# A helical minibinder for a Sphingomonas STAS/SEC14 domain protein

The target was a STAS/SEC14 domain-containing protein from Sphingomonas.

Target sequence: MSSANYSIDVDPSRDLVRVRLSGFFTTEEIDHFEAELQREHRRLGCSRRGGPLTLNDLTGMSIQSQEVLARWDEFLRNPTHRSRRLALVVASALGRMQLQRIIGDRNARVFTDATEAEEWLFSGGEASAS

Starting binder sequence: SFRANVKKFGLGEKTNAEAREALKEAYKKTDAIFDEAHNLQKMLAEDPSLSEGDIKQIRKRMAELEAMAADQVRFVTATKRVIAMR

Co-folded model of the target and the binder:
């Protein structure tokens, strides 16, 4: 089976967390990623600010199974690692459609262009769910 | 565009309750699209027995699913915006 890959790069000077996800995740792999993300949030001390700015590059993600999508929904709802602004970059309508299912009303926005995503993250305007 | 999608999908003719019901139906349709796309992507990634012809057919079907998903994304996006504006 194709394994999941992820990376988390933190820029404390901009209060920015860059995440890249790729492949097919299992629920256990999401648990591991979540634990690592929570450690980085603690190191940033960003909880009192409502979380960091987060750029999620999802362009390498495969279409996840329904079980795994439910786990991603649970992940995104967890306030322990919330972001005060969340930009998600997708490559396809299929990926966007899966993401729209779970993104909800949080301060998050979906893009197909990483440059636009970064511009939005640092603009200070209110996010609109798309 | 948003205005074009409002016209295309008849969203001006819907109450918010009708629009929310339409979203539920869209999610049922997209579950089937997700399941098929997921299975096809796993075949491409993991099945070494696929012929070149098999791969071509799978990629053709993936393109069809992508087009269906694009239409559903436009529908869901426009419908949510109409509900929010009211």
């Amino acid at each position: 089976m194709s394994s999941a890959n992820y990376s988390i790069d933190v820029d404390p000077s901009r209060d920015l967390v860059r995440v890249r996800l790729s492949g097919f995740f299992t629920t256990e792999e999401i648990d591991h990623f979540e634990a690592e993300l929570q450690r980085e949030h603690r190191r940033l001390g960003c909880s009192r600010r409502g979380g960091p700015l987060t750029l999620n590059d999802l362009t390498g993600m495969s279409i996840q199974s329904q079980e795994v999508l439910a786990r991603w929904d649970e992940f995104l709802r967890n306030p322990t690692h919330r972001s005060r602004r969340l930009a998600l970059v997708v490559a396809s309508a299929l990926g966007r459609m899966q993401l729209q299912r779970i993104i909800g009303d949080r301060n998050a926005r979906v893009f197909t262009d990483a440059t636009e995503a970064e511009e939005w993250l640092f603009s200070g305007g209110e996010a609109s769910a798309s | 565009s948003f205005r074009a999608n409002v016209k295309k999908f008849g969203l001006g003719e819907k109450t918010n309750a009708e629009a929310r019901e339409a979203l539920k139906e869209a999610y049922k349709k997209t579950d089937a699209i997700f399941d098929e796309a997921h299975n096809l992507q796993k075949m491409l990634a993991e099945d070494p027995s696929l012929s070149e012809g098999d791969i071509k057919q799978i990629r053709k079907r993936m393109a069809e699913l992508e087009a269906m998903a694009a239409d559903q994304v436009r529908f869901v996006t426009a419908t949510k915006r109409v509900i929010a504006m009211r």

All structures and changes in binding described here were computed, and none was measured.

## Helix 2 and the surface around target Phe24

The first variant changed binder glutamine 41 to tyrosine and valine 76 to glutamine. Gln41, on helix 2, lay against target Phe24, Ser62 and Ile63 and hydrogen-bonded to the Ile63 backbone, while Val76, on helix 3, grazed target Gln100. The pair was predicted to be deleterious, so the starting design remained the incumbent, the best design so far. Tyr41 lost Ser62 and the hydrogen bond, and Gln76 only brushed target Met97. The ring may have fitted this loop poorly.

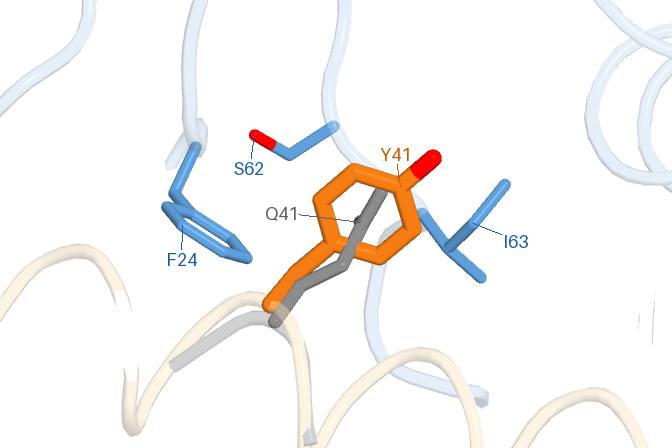
Binder glutamine 41 to tyrosine beside target Phe24, Ser62 and Ile63, with the old side chain gray, the new one orange and target residues blue. Each close-up shows one of several predicted models, with close polar atoms joined by dashes; the text follows the consensus of the predictions, so the two can differ.

Binder lysine 42 to alanine, glutamate 46 to asparagine and alanine 70 to leucine came next. Lys42 rested on target Phe24, Glu46 skimmed target Met1 and Ser2, and Ala70 just reached target Ala93. Computed binding went down. Leu70 settled against Ala93, but Ala42 scarcely met Phe24 and Asn46 had no lasting contact. Removing the lysine's long hydrocarbon stem from the aromatic ring may have contributed.

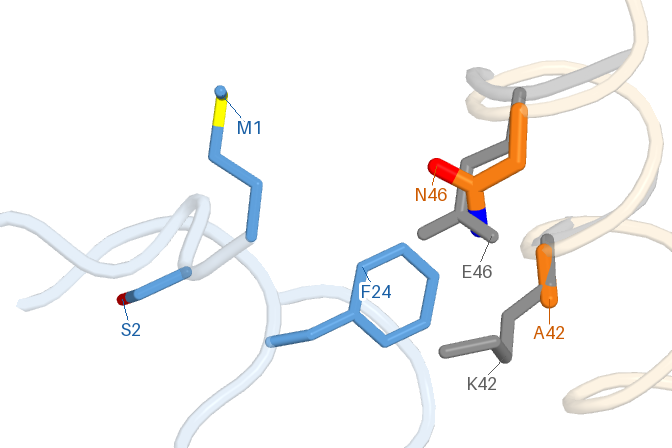
Binder glutamate 46 to asparagine and lysine 42 to alanine, with target Met1, Ser2 and Phe24.

## The centre of the interface and its margins

One variant combined binder phenylalanine 34 to valine, glutamate 66 to tyrosine and alanine 69 to serine. Phe34 touched target Met97 and Gln98. Glu66 lay against target Ser92 and Ala93 and hydrogen-bonded to the backbone of Ala93 and Leu94, two residues that Ala69 also touched. This variant was predicted to bind much more weakly. Val34 kept only Gln98, and Tyr66 met Leu94 without the backbone bonds. Ser69 gained a bond to the Leu94 backbone, apparently too little to offset a smaller hydrophobic group and a lost carboxylate.

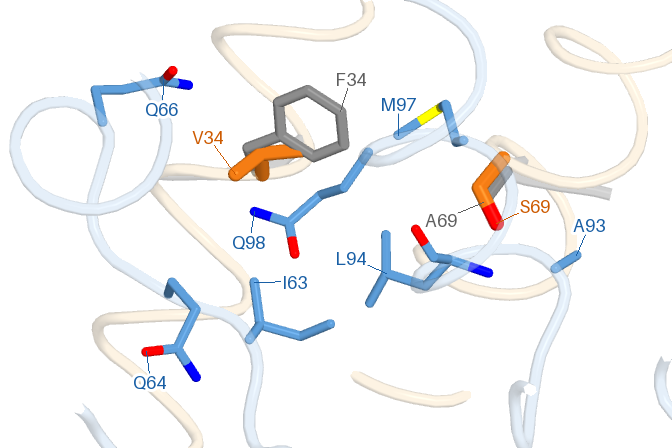
Binder phenylalanine 34 to valine and alanine 69 to serine, with target residues including Ala93, Leu94, Met97 and Gln98.

Binder aspartate 31 to methionine was paired with histidine 38 to tyrosine. Asp31 formed a salt bridge with target Arg101 and a backbone hydrogen bond with target Gln66. His38 sat against target Phe24, Ile63, Gln64 and Ser65, bonding to the Ile63 backbone. The edits were expected to hurt. Met31 merely rested on Gln66, and Tyr38 kept the histidine's neighbours without its hydrogen bond. Losing the charge opposite Arg101 was a plausible, though unisolated, cause.

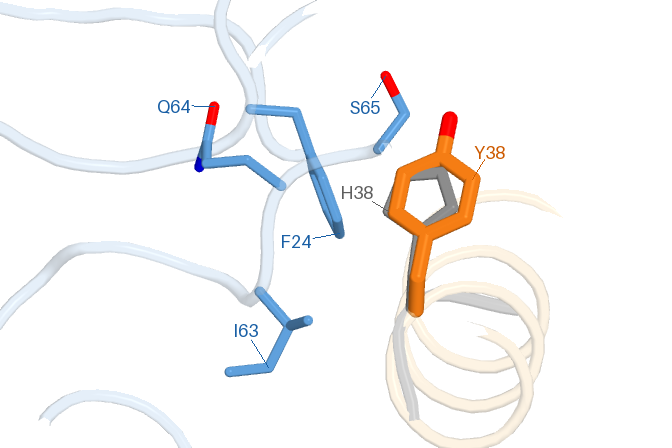
Binder histidine 38 to tyrosine, with target Phe24, Ile63, Gln64 and Ser65.

Binder glutamine 41 to methionine, alanine 45 to proline and valine 73 to leucine followed. Gln41 held its place at the target's Ile63 loop, Ala45 grazed target Ser2 and Phe24, and Val73 touched target Arg96 and Met97. The set was predicted to be neutral, and the incumbent stayed. Met41 retained Ser62 and Ile63 without a hydrogen bond, Pro45 had no steady contact, and Leu73 kept the valine's partners. The bond from position 41 therefore seemed dispensable in this combination.

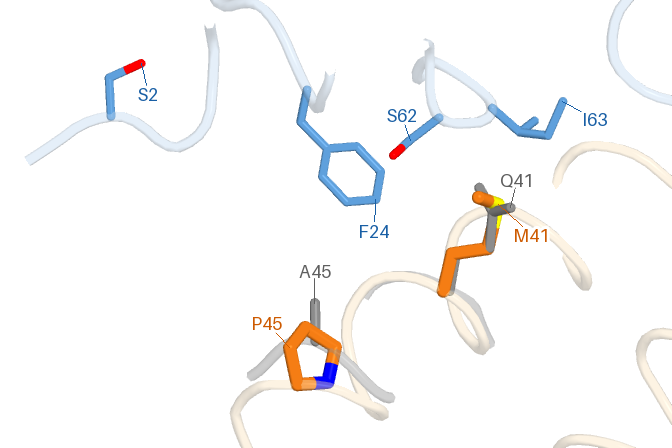
Binder glutamine 41 to methionine and alanine 45 to proline, with target Ser2, Phe24, Ser62 and Ile63.

Another variant carried binder phenylalanine 34 to arginine, lysine 42 to tyrosine and valine 73 to tyrosine. On the target, the old residues touched Met97 and Gln98, Phe24, and Arg96 and Met97, respectively. A weaker binder was expected. Arg34 met target Ile63, Leu69 and Gln98, while both tyrosines kept the old partners and Tyr73 added a hydrogen bond to target Gln100. A positive charge among hydrophobic side chains may have outweighed that gain.

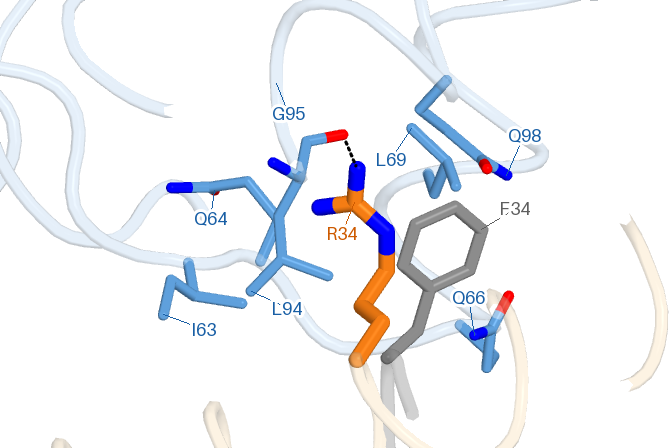
Binder phenylalanine 34 to arginine, with target residues including Ile63, Leu69 and Gln98.

Binder lysine 56 to alanine altered a helix 3 residue with no stable target contact. Computed binding was essentially unchanged, and the edit was not kept. Ala56 likewise stayed clear of the target, which probably explained the indifference.

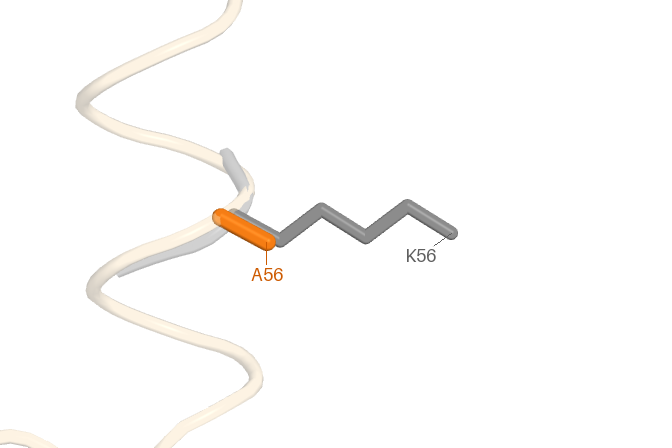
Binder lysine 56 to alanine, with no target residue near enough to be drawn.

Binder phenylalanine 34 to tryptophan was tested with glutamate 66 to aspartate. Phe34 lay on target Met97 and Gln98, and Glu66 bonded to the backbone of target Ala93 and Leu94. The pair was predicted to be beneficial and became the incumbent. Trp34 left Met97 but spanned target Ile63, Leu69, Gln98 and Arg101, and hydrogen-bonded to the Gln64 backbone. Asp66 preserved the backbone bonds on a shorter arm. Fuller packing and a less mobile carboxylate could each have contributed.

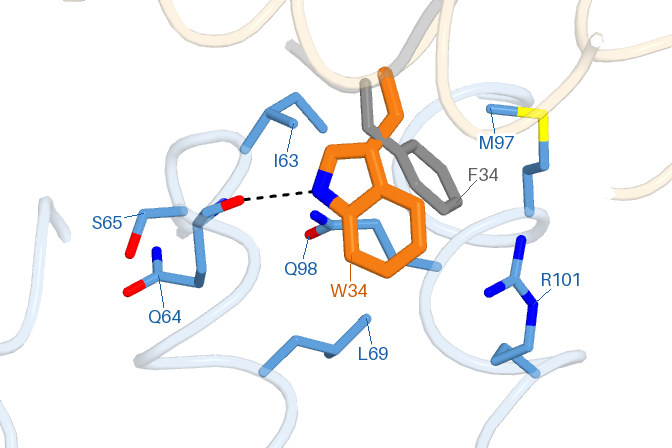
Binder phenylalanine 34 to tryptophan, with target residues including Ile63, Gln64, Leu69, Gln98 and Arg101.

## The flanks at target Leu94 and Arg101

Binder leucine 65 to phenylalanine enlarged a helix 3 residue that only grazed target Leu94. The variant was predicted to bind more weakly. Phe65 came no better into contact with Leu94, while binder Thr30 lost its hydrogen bond to target Arg101 and Trp34 lost contact with the same arginine. The ring may have shifted the binder's helices, with effects well beyond its own site.

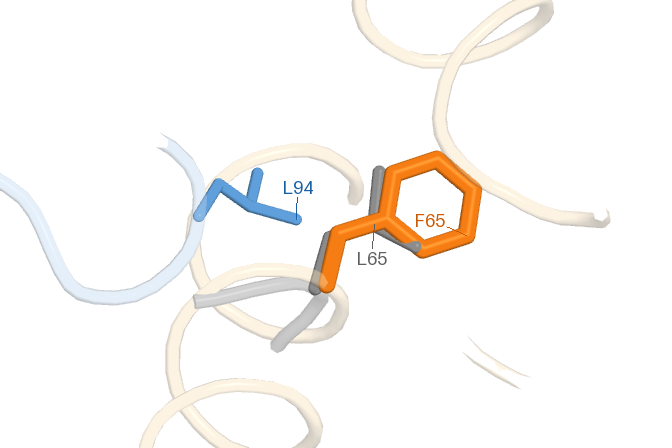
Binder leucine 65 to phenylalanine, with target Leu94.

Binder tyrosine 27 to glutamine, leucine 65 to tryptophan and arginine 81 to tyrosine were made together. Tyr27 lay against target Arg101, Leu65 skimmed target Leu94, and Arg81 had no steady partner on the target. Computed binding fell sharply. Gln27 hardly reached Arg101, and neither new ring gained a firm contact. Hydrogen bonds from binder Thr30 to Arg101 and from Trp34 to target Gln64 disappeared. Both the missing aromatic face beside the arginine and the bulk at 65 were plausible causes.

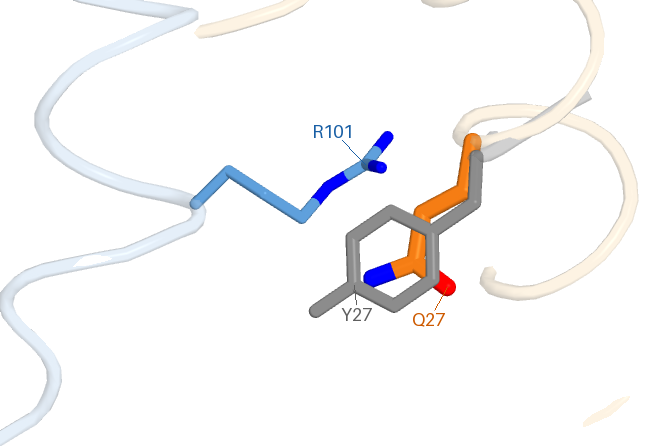
Binder tyrosine 27 to glutamine, with target Arg101.

Binder isoleucine 33 to leucine was then joined with leucine 65 to phenylalanine. Ile33 touched target Met97, and Leu65 sat at the edge of target Leu94. This pair was predicted to be strongly deleterious. Leu33 moved onto Leu94, Phe65 remained marginal, and binder Thr30 and Trp34 again lost their interactions with target Arg101. Since the predicted loss exceeded that with Phe65 alone, isoleucine seemed the better shape at 33, at least alongside Phe65.

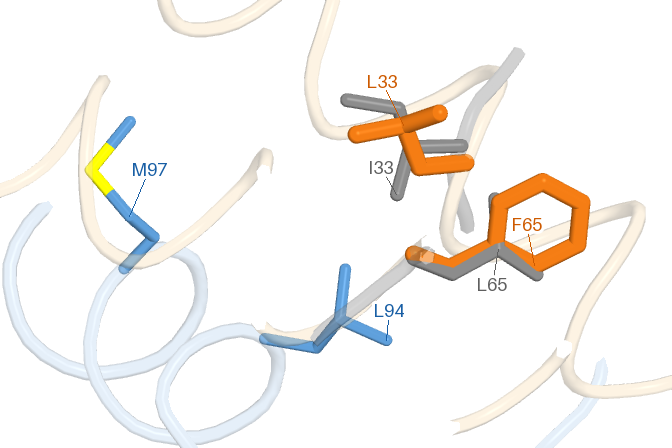
Binder isoleucine 33 to leucine and leucine 65 to phenylalanine, with target Leu94 and Met97.

## The target backbone at Ile63 and Ala93

Binder histidine 38 to tryptophan replaced the ring that touched target Phe24, Ile63, Gln64 and Ser65 and bonded to the Ile63 backbone. It was expected to make little difference and was not adopted. Trp38 kept those neighbours but lost the bond, and binder Trp34 lost its bond to Gln64. The larger ring's surface may have compensated for both.

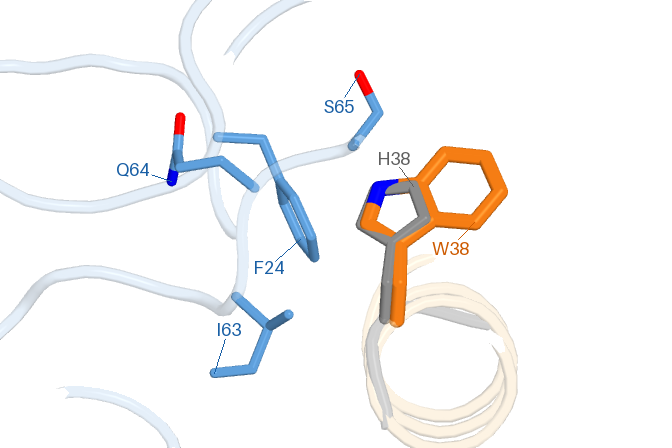
Binder histidine 38 to tryptophan, with target Phe24, Ile63, Gln64 and Ser65.

Binder aspartate 66 to glutamate, a reversion, accompanied valine 73 to alanine. Asp66 bonded to the backbone of target Ala93 and Leu94. Val73 touched target Arg96 and Met97 and made a backbone hydrogen bond with Gln100. The result was expected to be a weaker binder. Glu66 kept its backbone bonds, but Ala73 retained only Met97, and binder Ile33 and Ala69 both lost that methionine. Thinner packing there was a likely cause, although the longer acid could have shared the cost.

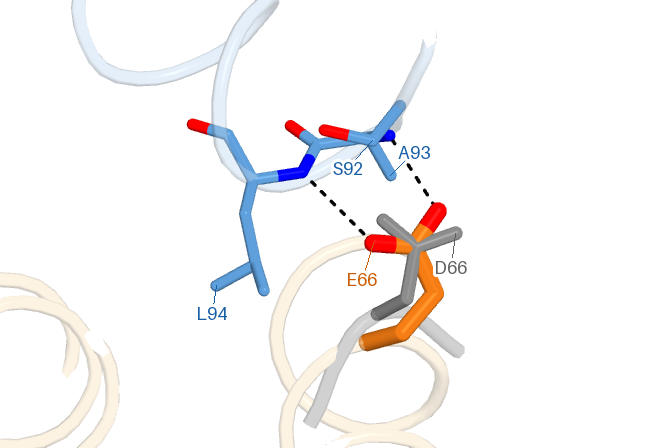
Binder aspartate 66 to glutamate, with target Ser92, Ala93 and Leu94.

Binder glutamine 41 to glutamate put a charge on the residue that touched target Phe24, Ser62 and Ile63 and bonded to the Ile63 backbone. The edit was predicted to be neutral, so Gln41 stayed. Glu41 reproduced all these contacts, suggesting that shape mattered more here than the difference between amide and acid.

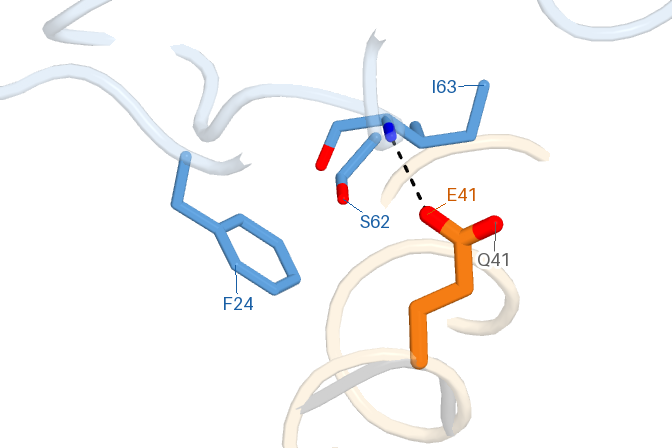
Binder glutamine 41 to glutamate, with target Phe24, Ser62 and Ile63.

## Around target Met97 and Arg101, and the binder's scaffold

Binder threonine 30 to glutamine lengthened a residue that rested on target Met97 and hydrogen-bonded to Arg101. The variant was predicted to bind more tightly and became the incumbent. Gln30 had the same partners, so the contacts alone did not explain the gain. Its longer reach may have improved the bond's geometry, and glutamine generally suits a helix better than threonine does.

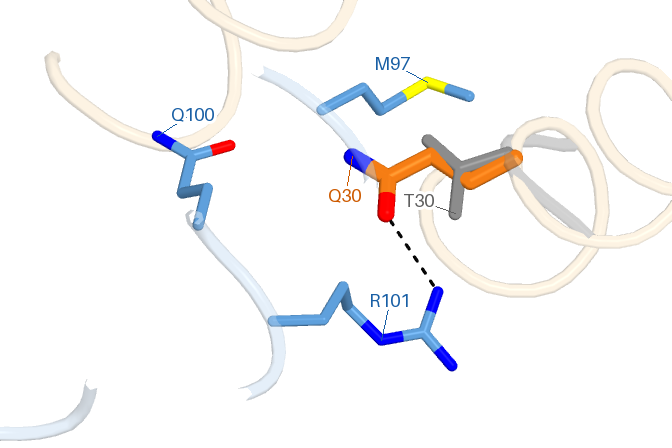
Binder threonine 30 to glutamine, with target Met97, Gln100 and Arg101.

Binder tyrosine 27 to tryptophan, glutamine 41 to arginine and leucine 65 to threonine were combined. Tyr27 lay on target Arg101, Gln41 engaged the target's Ile63 loop and Phe24, and Leu65 now rested against target Leu94. Together they were expected to hurt considerably. Trp27 stayed on Arg101, but Arg41 kept only its packing on Ile63, and Thr65 scarcely reached Leu94. Hydrogen bonds from binder Gln30 to Arg101 and from Asp66 to target Ala93 also vanished, suggesting a broad loosening that could not be assigned to one edit.

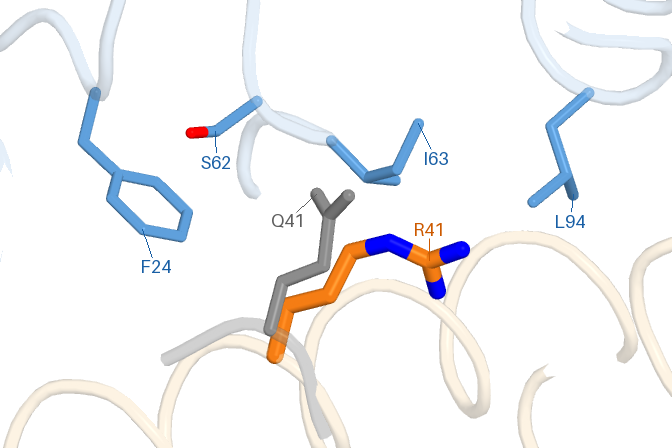
Binder glutamine 41 to arginine, with target Phe24, Ser62, Ile63 and Leu94.

Binder lysine 7 to alanine and alanine 19 to leucine came with tryptophan 34 to methionine. Lys7, on helix 1, and Ala19, on helix 2, had no lasting target contact. Trp34 touched target Leu69, Gln98 and Arg101 and bonded to the Gln64 backbone. Computed binding went up, and all three edits entered the incumbent. Met34 gave up the hydrogen bond but kept the packing and added target Met97. Its flexible chain may have fitted more snugly, though Ala7 and Leu19, still away from the target, could have helped through the binder's fold.

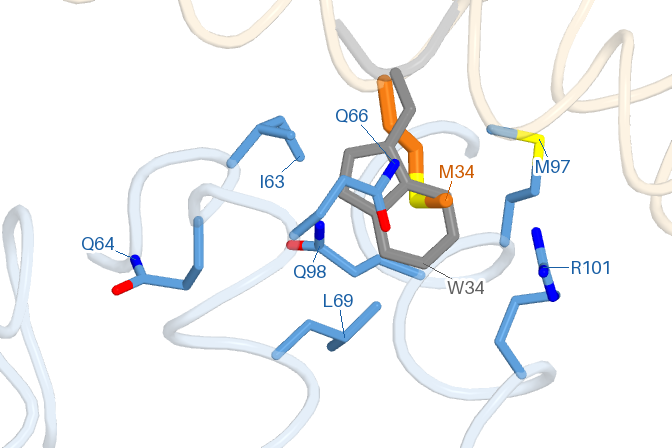
Binder tryptophan 34 to methionine, with target residues including Gln64, Leu69, Met97, Gln98 and Arg101.

Binder phenylalanine 9 to tyrosine and asparagine 16 to aspartate affected residues on helices 1 and 2 that made no steady target contact. The pair was predicted to be neutral and was not retained. Neither replacement engaged the target, consistent with conservative changes outside the interface.

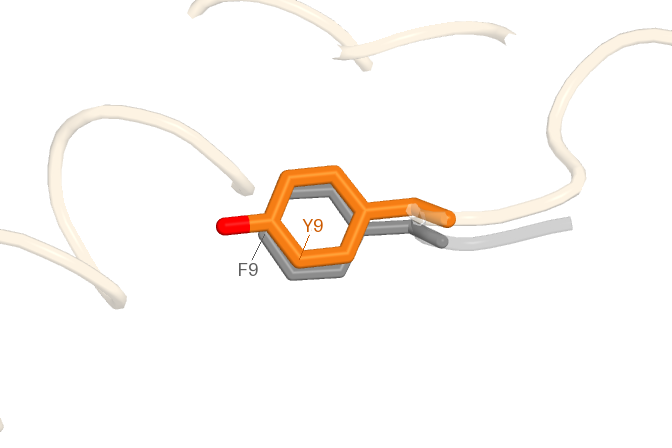
Binder phenylalanine 9 to tyrosine, with no target residue close enough to be drawn.

## The interface as a whole

The best design overall differed from the start by lysine 7 to alanine, alanine 19 to leucine, threonine 30 to glutamine, phenylalanine 34 to methionine and glutamate 66 to aspartate. It was predicted to bind much more tightly than the starting design, with a confidently modelled interface.

Final binder sequence: SFRANVAKFGLGEKTNAELREALKEAYKKQDAIMDEAHNLQKMLAEDPSLSEGDIKQIRKRMAELDAMAADQVRFVTATKRVIAMR

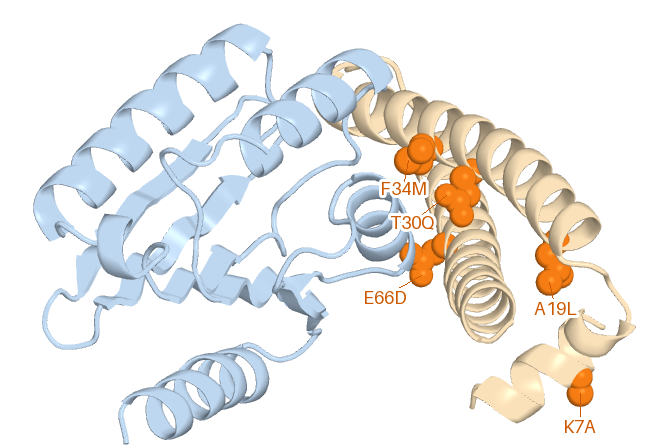
The final complex, with the target pale blue, the binder pale orange and side chains that differ from the start as orange spheres.

The predictions favored a large, uncharged, hydrophobic side chain at binder position 34, methionine or tryptophan, against target Leu69, Gln98 and Arg101. Around Arg101 they favored an aromatic ring at 27, glutamine at 30 and aspartate at 31. They also favored a binder carboxylate at 66, preferably aspartate, facing the backbone of target Ala93 and Leu94. Binder Ile33, Leu65, Ala69 and valine or leucine at 73 supplied the packing around target Leu94 and Met97.

The surface near target Phe24 and Ile63 appeared more tolerant, accepting histidine or tryptophan at binder position 38 and glutamine, glutamate or methionine at 41, with Lys42 alongside.

The predictions argued against phenylalanine at binder position 65. Less certainly, because these edits came in groups, they also disfavored tryptophan or threonine at 65, valine or arginine at 34, tyrosine or arginine at 41, alanine at 42 or 73, and removing the acids at 31 and 66.